Tuning a nanobody against MoaC from Pyrobaculum aerophilum

The target was MoaC, a probable cyclic pyranopterin monophosphate synthase from Pyrobaculum aerophilum. The site was a lysine-rich surface made of loops and parts of helices and strands.

Target sequence: MIVDISKKPDVFRYARASANADVKKCNTAVAAKAATVASRYLPFLHPLPLSATAWCKDGKFYVEGIAHWQTGVEMDVLFGVLVGLLGSGAVKIENLRVEIKQKQTTPPIIENVNTSEAPITREGDLVASAYGRMKVVNLDIVKNPVEKGHPIYAAQTAAALNAKRLCELLGGPCPSVQHFKIEIITSDSVEVRTFIKARDITPAPEALFSAGVALLTIWDMIKKYEKDENGQYPYTYISELHLD

Starting nanobody sequence: EVQLVESGGGLVQPGGSLTLSCAASGFTFSMYDLAWYRQAPGKKRELVAWINEGGNIVYMKSVKGRFTISRDNAKNSVYLQMNSLRAEDTAVYYCAAEVSQDMIDYWGQGTLVTVSS

In silico complex, binder last:
Amino acid sequence: MIVDISKKPDVFRYARASANADVKKCNTAVAAKAATVASRYLPFLHPLPLSATAWCKDGKFYVEGIAHWQTGVEMDVLFGVLVGLLGSGAVKIENLRVEIKQKQTTPPIIENVNTSEAPITREGDLVASAYGRMKVVNLDIVKNPVEKGHPIYAAQTAAALNAKRLCELLGGPCPSVQHFKIEIITSDSVEVRTFIKARDITPAPEALFSAGVALLTIWDMIKKYEKDENGQYPYTYISELHLD
Amino acid sequence: EVQLVESGGGLVQPGGSLTLSCAASGFTFSMYDLAWYRQAPGKKRELVAWINEGGNIVYMKSVKGRFTISRDNAKNSVYLQMNSLRAEDTAVYYCAAEVSQDMIDYWGQGTLVTVSS
């Protein structure tokens, strides 16, 4: 279910997300663009007119966004970080998190940074797998239906659909997916494994993307129960996301 | 002026029951999600129970089966029925209101619940 927001007022919504990754050159253009279209990929996000900016500093990749709208923008900027890092060639991503989320009556200042693109290469095996782990406060909620549906089943569906869609965001040739498998385990955290077999082009970025999408879909479905008293997520984040 | 005013806190023995009430004013109550949070001494404030504008309810695992949240839009009020109380339920309990799953828009002042023999 996409939650009914038809009577909610517009306010300025700001968020900044980050992750650690070892990349040679940051693809900030892809990250900013991906954040603006995140609702096309994460199934329960409301569309909104997002302005987004991305940058790298000291081994971290950042996306921030602002909208004057009815819903927050933290899931959009998290998605921007994920896609930006994949567009930068990352094979290991750590600590994908919301740094800050704000609701304001006046627009926050977004820094102007130089936009850059990195080459996207598709060399590697035609079978890929990825692992992701998300820390959550309320594991029991993940195991049961919520108002938006069942988080695990929704994440499995979202991941399967998105395994074929990363190249819409990155450009270039798309892998022809021949097999997709996903396993989600709720232990002391939410863990995901994805497996993709493709015909002609390595699906390694898609394995990471589909794992990240699964975790972000779960996060989005439970996020109102994960927030602290200030609306922040100090204990909810994707701690690791990497190729096997 | 927006107000959320909790009442019904107090001292109770283990196994006992309390009903907390929160009276709201200054906003369109029926549009908001309502929640109860609690904060024990030396701990972070944590979610207890959540009820959305349509009546869908979520409980924290530690209180599920013992606590019941309800809302009355005609009275602009949200309630927490607490049964089978335990020492670890001792905390200041806060009423909270939020629209659009963004962040808590309004907090009450809190009401103290003490569970001790």
């Amino acid at each position: 279910m996409i939650v009914d927001i038809s009577k909610k007022p517009d306010v300025f919504r700001y968020a900044r997300a980050s992750a650690n990754a070892d990349v040679k050159k940051c693809n900030t253009a892809v990250a900013a663009k991906a954040a603006t279209v995140a609702s096309r990929y994460l199934p329960f996000l409301h569309p909104l007119p997002l302005s987004a900016t991305a940058w790298c500093k000291d081994g971290k990749f950042y996306v921030e966004g602002i909208a004057h709208w009815q819903t927050g923008v933290e899931m959009d900027v998290l998605f921007g970080v994920l896609v930006g890092l994949l567009g930068s060639g990352a094979v290991k991503i750590e600590n994908l998190r919301v740094e800050i989320k704000q609701k304001q009556t006046t627009p926050p200042i977004i820094e102007n940074v130089n936009t850059s693109e990195a080459p996207i290469t598709r060399e590697g095996d035609l079978v890929a797998s990825a692992y992701g782990r998300m820390k959550v406060v309320n594991l029991d909620i993940v195991k049961n239906p919520v108002e938006k549906g069942h988080p695990i089943y929704a994440a499995q569906t979202a991941a399967a659909l998105n395994a074929k869609r990363l190249c819409e965001l990155l450009g270039g040739p798309c892998p022809s997916v021949q097999h997709f498998k996903i396993e989600i385990i709720t232990s002391d955290s939410v863990e995901v494994r994805t497996f993709i077999k493709a015909r002609d082009i390595t699906p390694a970025p898609e394995a990471l993307f589909s794992a990240g999408v699964a975790l972000l879909t779960i996060w989005d479905m439970i996020k109102k129960y994960e927030k602290d008293e200030n609306g922040q997520y100090p204990y909810t984040y994707i701690s690791e996301l990497h190729l096997d | 002026e927006v107000q959320l005013v909790e009442s019904g806190g107090g001292l109770v023995q283990p196994g006992g029951s309390l009903t907390l009430s929160c009276a709201a004013s200054g906003f369109t109550f029926s549009m908001y999600d309502l929640a109860w949070y609690r904060q024990a001494p030396g701990k972070k404030r944590e979610l207890v129970a959540w009820i959305n504008e349509g009546g869908n309810i979520v409980y924290m695992k530690s209180v599920k089966g013992r606590f019941t949240i309800s809302r009355d839009n005609a009275k602009n009020s949200v309630y927490l029925q607490m049964n089978s109380l335990r020492a670890e339920d001792t905390a200041v309990y806060y009423c909270a209101a939020e629209v659009s799953q963004d962040m808590i828009d309004y907090w009450g002042q809190g009401t103290l619940v003490t569970v001790s023999s």

All structures and mutational effects came from computation, and none was measured in an experiment. Residues were numbered sequentially along each chain, not by an antibody scheme. Each mutant was built from and compared with the working design, the best variant up to that point.

V99K changed a CDR3 valine that rested against target K8. Predicted affinity fell. No reliable binding arrangement emerged, but a positive charge beside the target's lysines was a plausible cause.

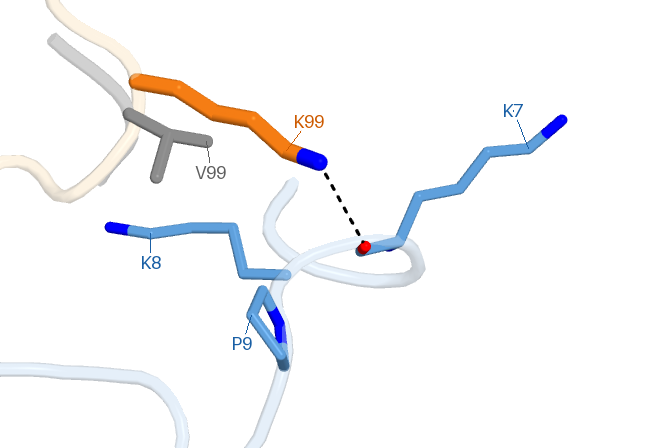
V99K beside target K7, K8 and P9, with the old side chain gray, the new one orange and target residues blue. These views use one predicted model apiece and draw its polar contacts as dashes; some don't hold up in repeat predictions, and the text doesn't count them.

V99L replaced the same valine on target K8 with a longer nonpolar residue. Predicted affinity rose, and this mutant became the working design. The leucine still touched K8 and now hydrogen-bonded to it through its backbone, while binder Q101 and D102 gained packing with target V3 and K103, respectively. The modest extension may have seated the whole loop better.

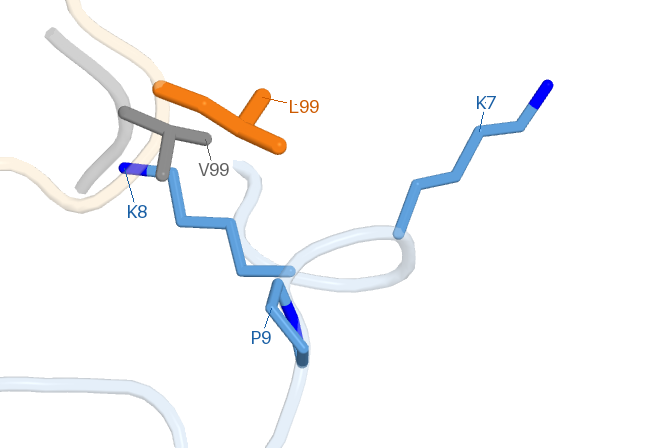
V99L with target K7, K8 and P9.

V58A shortened a CDR2 valine that lay against target I141 and Y225. Predicted binding was much weaker, and the nanobody could not be placed with confidence. Alanine was probably too small to cover this hydrophobic patch.

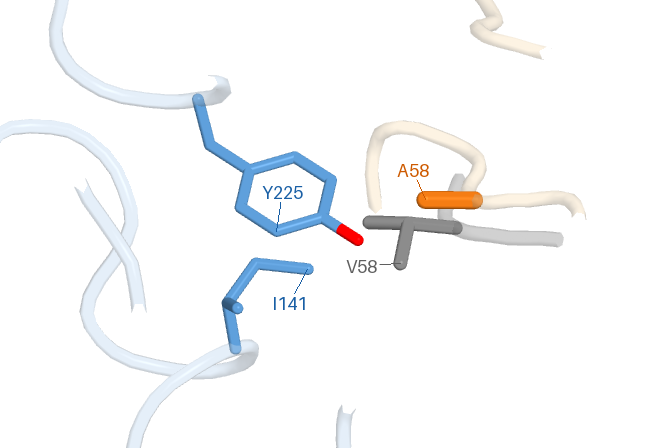
V58A with target I141 and Y225.

L99W put a large aromatic group in place of the leucine that packed against and hydrogen-bonded to target K8. Predicted affinity decreased sharply. With no dependable structure to inspect, one likely reading was that the space suited leucine but could not hold a rigid indole ring.

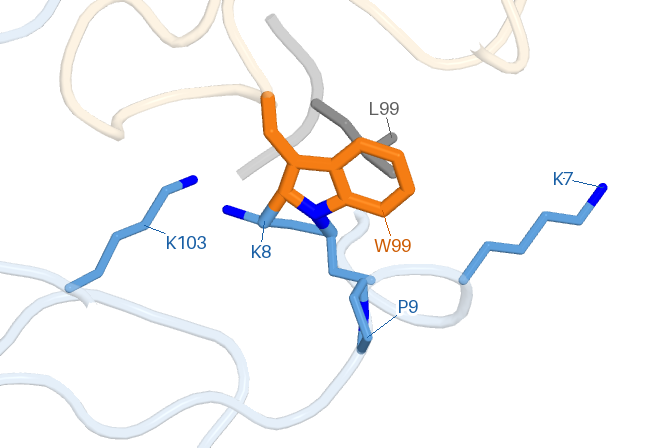
L99W near target K7, K8, P9 and K103.

V58R exchanged the valine on target I141 and Y225 for a long, charged residue. The mutation was predicted to be very harmful and gave no trustworthy complex. Together with the alanine result, this suggested that the patch needed a nonpolar side chain of about valine's size.

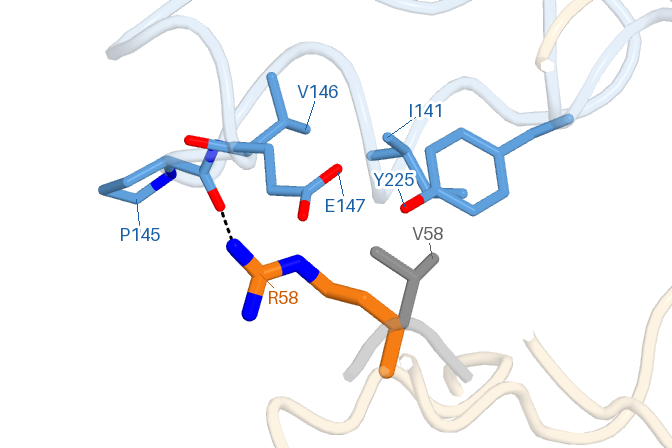
V58R near target I141, E147 and Y225.

D102Y replaced a CDR3 aspartate that formed a salt bridge with target R13, touched K103 and made a backbone hydrogen bond to K227. Predicted affinity fell steeply, and the binding geometry became uncertain. Tyrosine removed a negative charge from a basic region and also added bulk, either of which could have mattered.

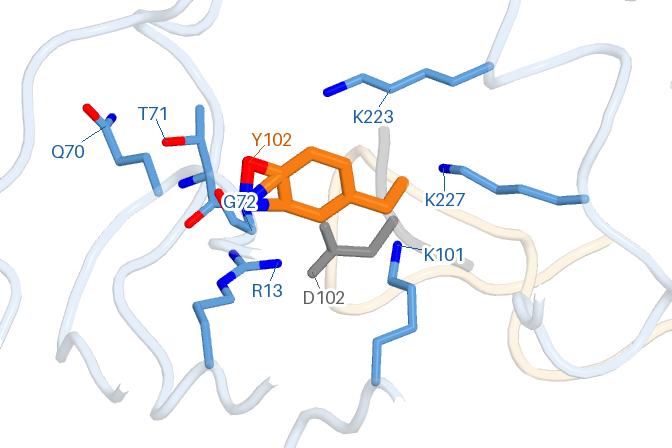
D102Y among target R13, T71, K101 and K227.

W50Y reduced the size of a CDR2 aromatic residue lying on target K224 and Y225. Predicted binding was stronger, so the mutation was kept. Tyrosine retained both partners, and binder Q101 came into contact with target K224. The smaller ring may have let CDR3 settle closer.

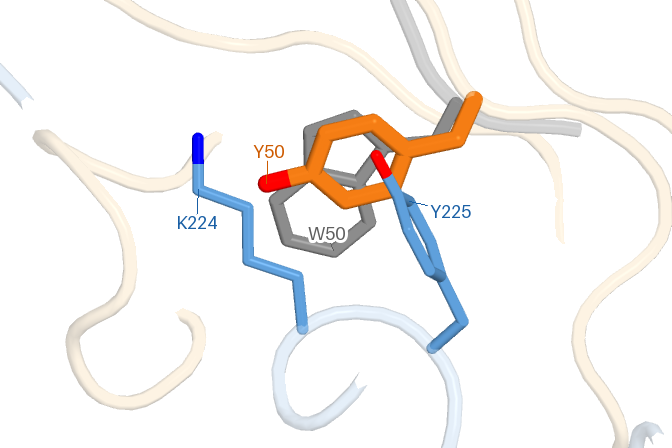
W50Y against target K224 and Y225.

D102E lengthened the aspartate, which in this working design formed salt bridges with target K8, R13 and K103 and a backbone hydrogen bond to K227. Predicted affinity decreased. Glutamate hydrogen-bonded to target G72 and K101 but kept only the R13 salt bridge, and binder Q101 lost contact with target K148 and K223. These losses apparently outweighed the gains, which included a salt bridge from binder R45 to target E229. Even a mutation that preserves charge can rearrange its neighbours.

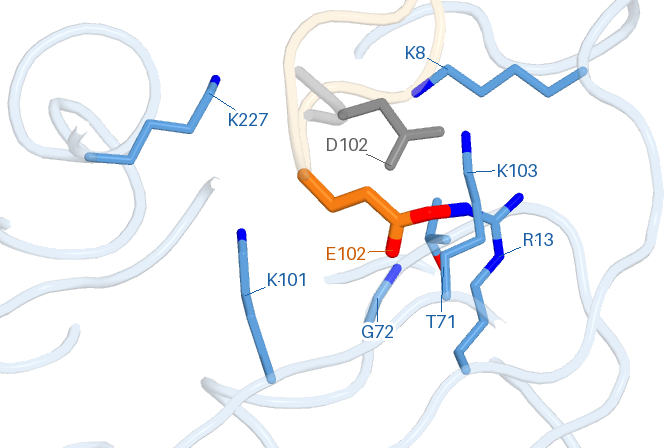
D102E with target K8, R13, G72, K101 and K103.

M31S altered a CDR1 methionine that leaned on target K7. Predicted affinity increased, and serine was carried forward. It formed a hydrogen bond with K7, while binder L99 regained its backbone hydrogen bond to target K8. A small polar residue seemed a better partner for the lysine than a long, flexible nonpolar one.

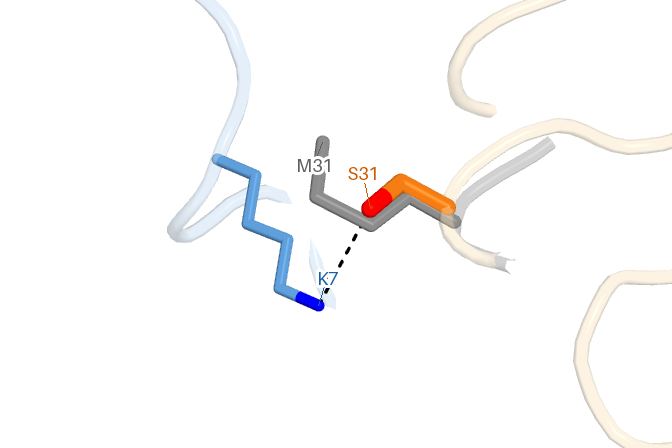
M31S beside target K7.

N52K replaced a CDR2 asparagine that hydrogen-bonded to target E147. Predicted binding was far weaker, with no reliable placement of the nanobody. Although lysine could in principle pair with glutamate, it may have been too long for this spot or been repelled by the target's own lysines.

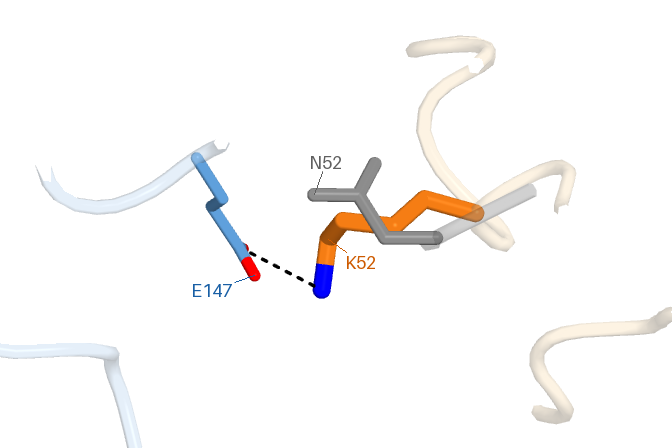
N52K beside target E147.

S100A removed the hydroxyl from a CDR3 serine that hydrogen-bonded to the backbone of target D4 and also contacted K8. Predicted affinity rose slightly, enough to update the working design. Alanine packed against target I5 and K8, and its backbone hydrogen-bonded to K224. The new contacts appeared to repay the lost ones with little to spare.

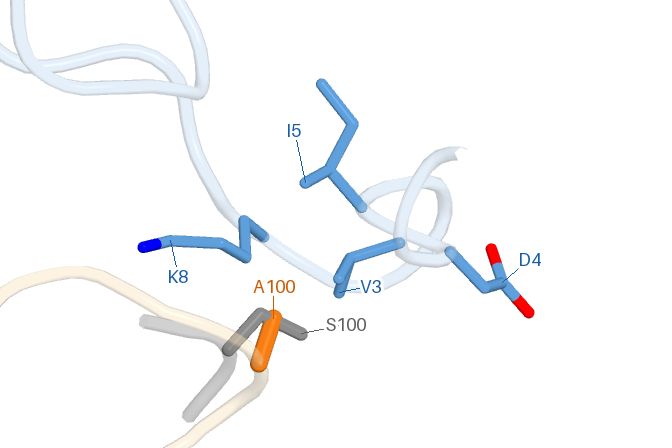
S100A with target V3, D4, I5 and K8.

S31E+M103I changed both the serine bonded to target K7 and a CDR3 methionine resting on target K101 and Q102. The pair was predicted to be harmful. Glutamate touched K7 without a hydrogen bond or salt bridge, isoleucine contacted target Q102 and G231 but not K101, and binder A100 lost its hydrogen bond to target K224. Either mutation could have been responsible.

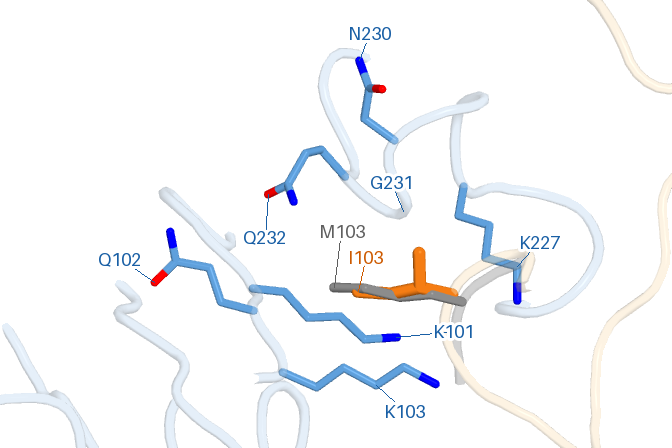
M103I near target K101, Q102 and G231.

D102E+M103Y replaced that same methionine along with the aspartate salt-bridged to target K8, R13 and K103. Predicted affinity increased, and both mutations entered the working design. Glutamate paired with target K8 and R13 and hydrogen-bonded to the G72 backbone. Tyrosine hydrogen-bonded to the backbones of target K101 and Q102 and packed against them, K103 and G231. Because D102E alone had lowered predicted affinity in an earlier design, tyrosine may have supplied the gain or helped glutamate fit, but it was never tested alone.

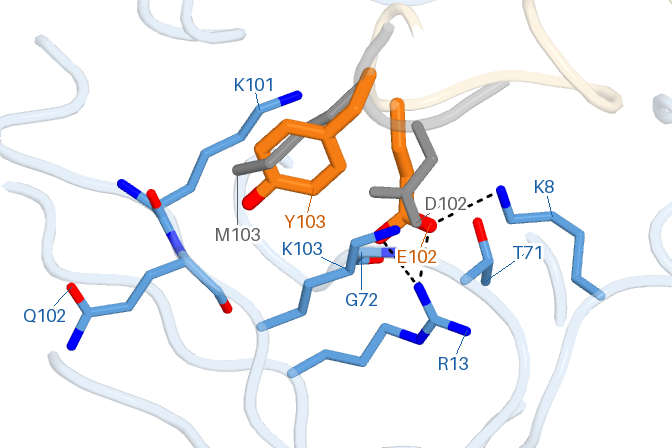
D102E+M103Y with target K8, R13, G72, K101, Q102 and K103.

Q101Y changed a CDR3 glutamine that touched target V3 and K224, hydrogen-bonded to T71 and, through its backbone, bonded to K8. Predicted affinity fell sharply. Tyrosine reached target E147, K148 and K223 but gave up the T71 and K8 bonds. Farther away, binder N56 lost a hydrogen bond to target E147, and binder K64 lost a salt bridge to target D140. The ring probably won its local contacts by shifting the wider interface.

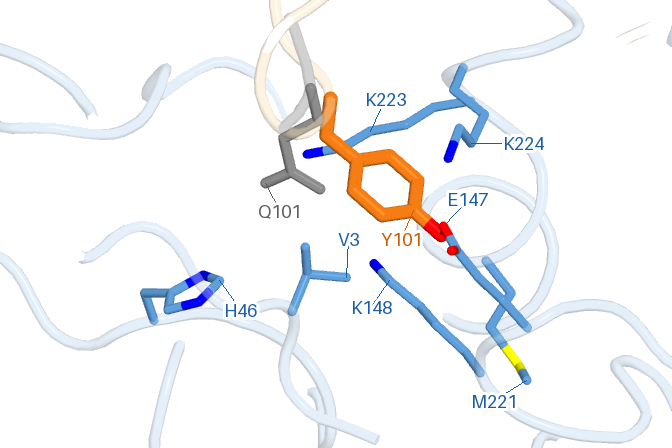
Q101Y among target V3, E147, K148, K223 and K224.

D33K+V58W reversed the charge of a CDR1 aspartate, which paired with target K224 while sitting near E147, and enlarged the valine on target I141 and Y225. Predicted binding was much weaker, and no convincing complex was obtained. A broken salt bridge and a crowded patch were both plausible, but their effects could not be separated.

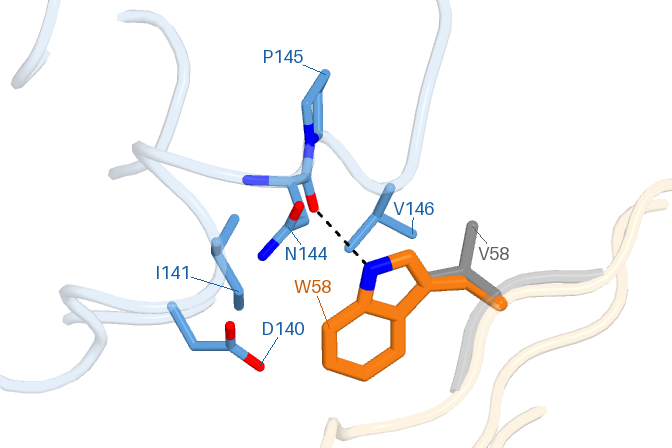
V58W near target D140, I141 and N144, with the old binder laid onto the new pose.

Q101D put a shorter, acidic residue in place of the glutamine that contacted target V3, K8, T71 and K224. Predicted affinity decreased. Aspartate gained a salt bridge with target K148 and a hydrogen bond to the K224 backbone but lost the T71 and K8 bonds, while binder A100 lost its contacts with target I5 and K224. Both substitutions at this position suggested that glutamine helped hold the loop in place.

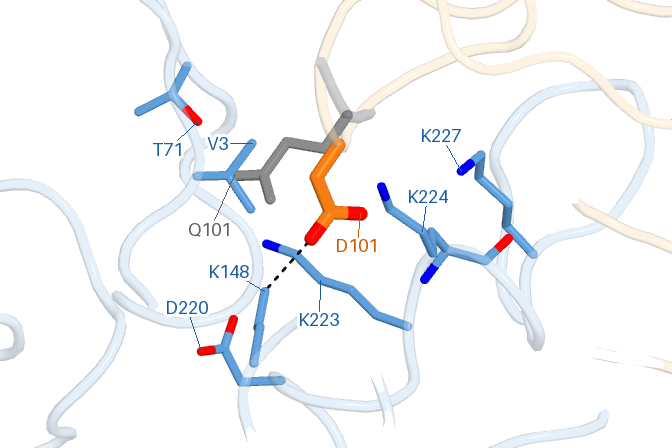
Q101D with target V3, T71, K148 and K224.

The best design overall carried M31S+W50Y+V99L+S100A+D102E+M103Y. Its predicted binding was far stronger than that of the starting nanobody, and its interface was modelled with confidence.

Final sequence: EVQLVESGGGLVQPGGSLTLSCAASGFTFSSYDLAWYRQAPGKKRELVAYINEGGNIVYMKSVKGRFTISRDNAKNSVYLQMNSLRAEDTAVYYCAAELAQEYIDYWGQGTLVTVSS

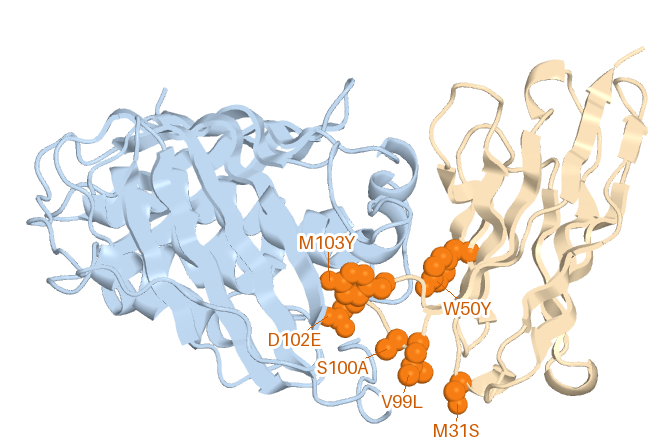
The final complex, with the target pale blue, the binder pale orange and side chains that differ from the start as orange spheres.

The predictions favored a closely fitted CDR3, with a medium-sized nonpolar residue at 99 against target K7 and K8, alanine by a small margin at 100, and glutamine at 101 to reach target T71. They also favored an acid at 102 facing target K8 and R13, with glutamate preferred only alongside tyrosine at 103. Elsewhere, the preferred binder covered target I141, K224 and Y225 with V58 and Y50, offered short polar side chains at 31 and 52 to target K7 and E147, and retained D33 opposite target K224. The changes to avoid were positive charges at 52, 58 and 99, bulky aromatics at 99, 101 and 102, and trimming V58 to alanine. On this basic surface, an added acid was not enough by itself, and predicted affinity appeared to depend on fitting each side chain without disturbing the contacts around it.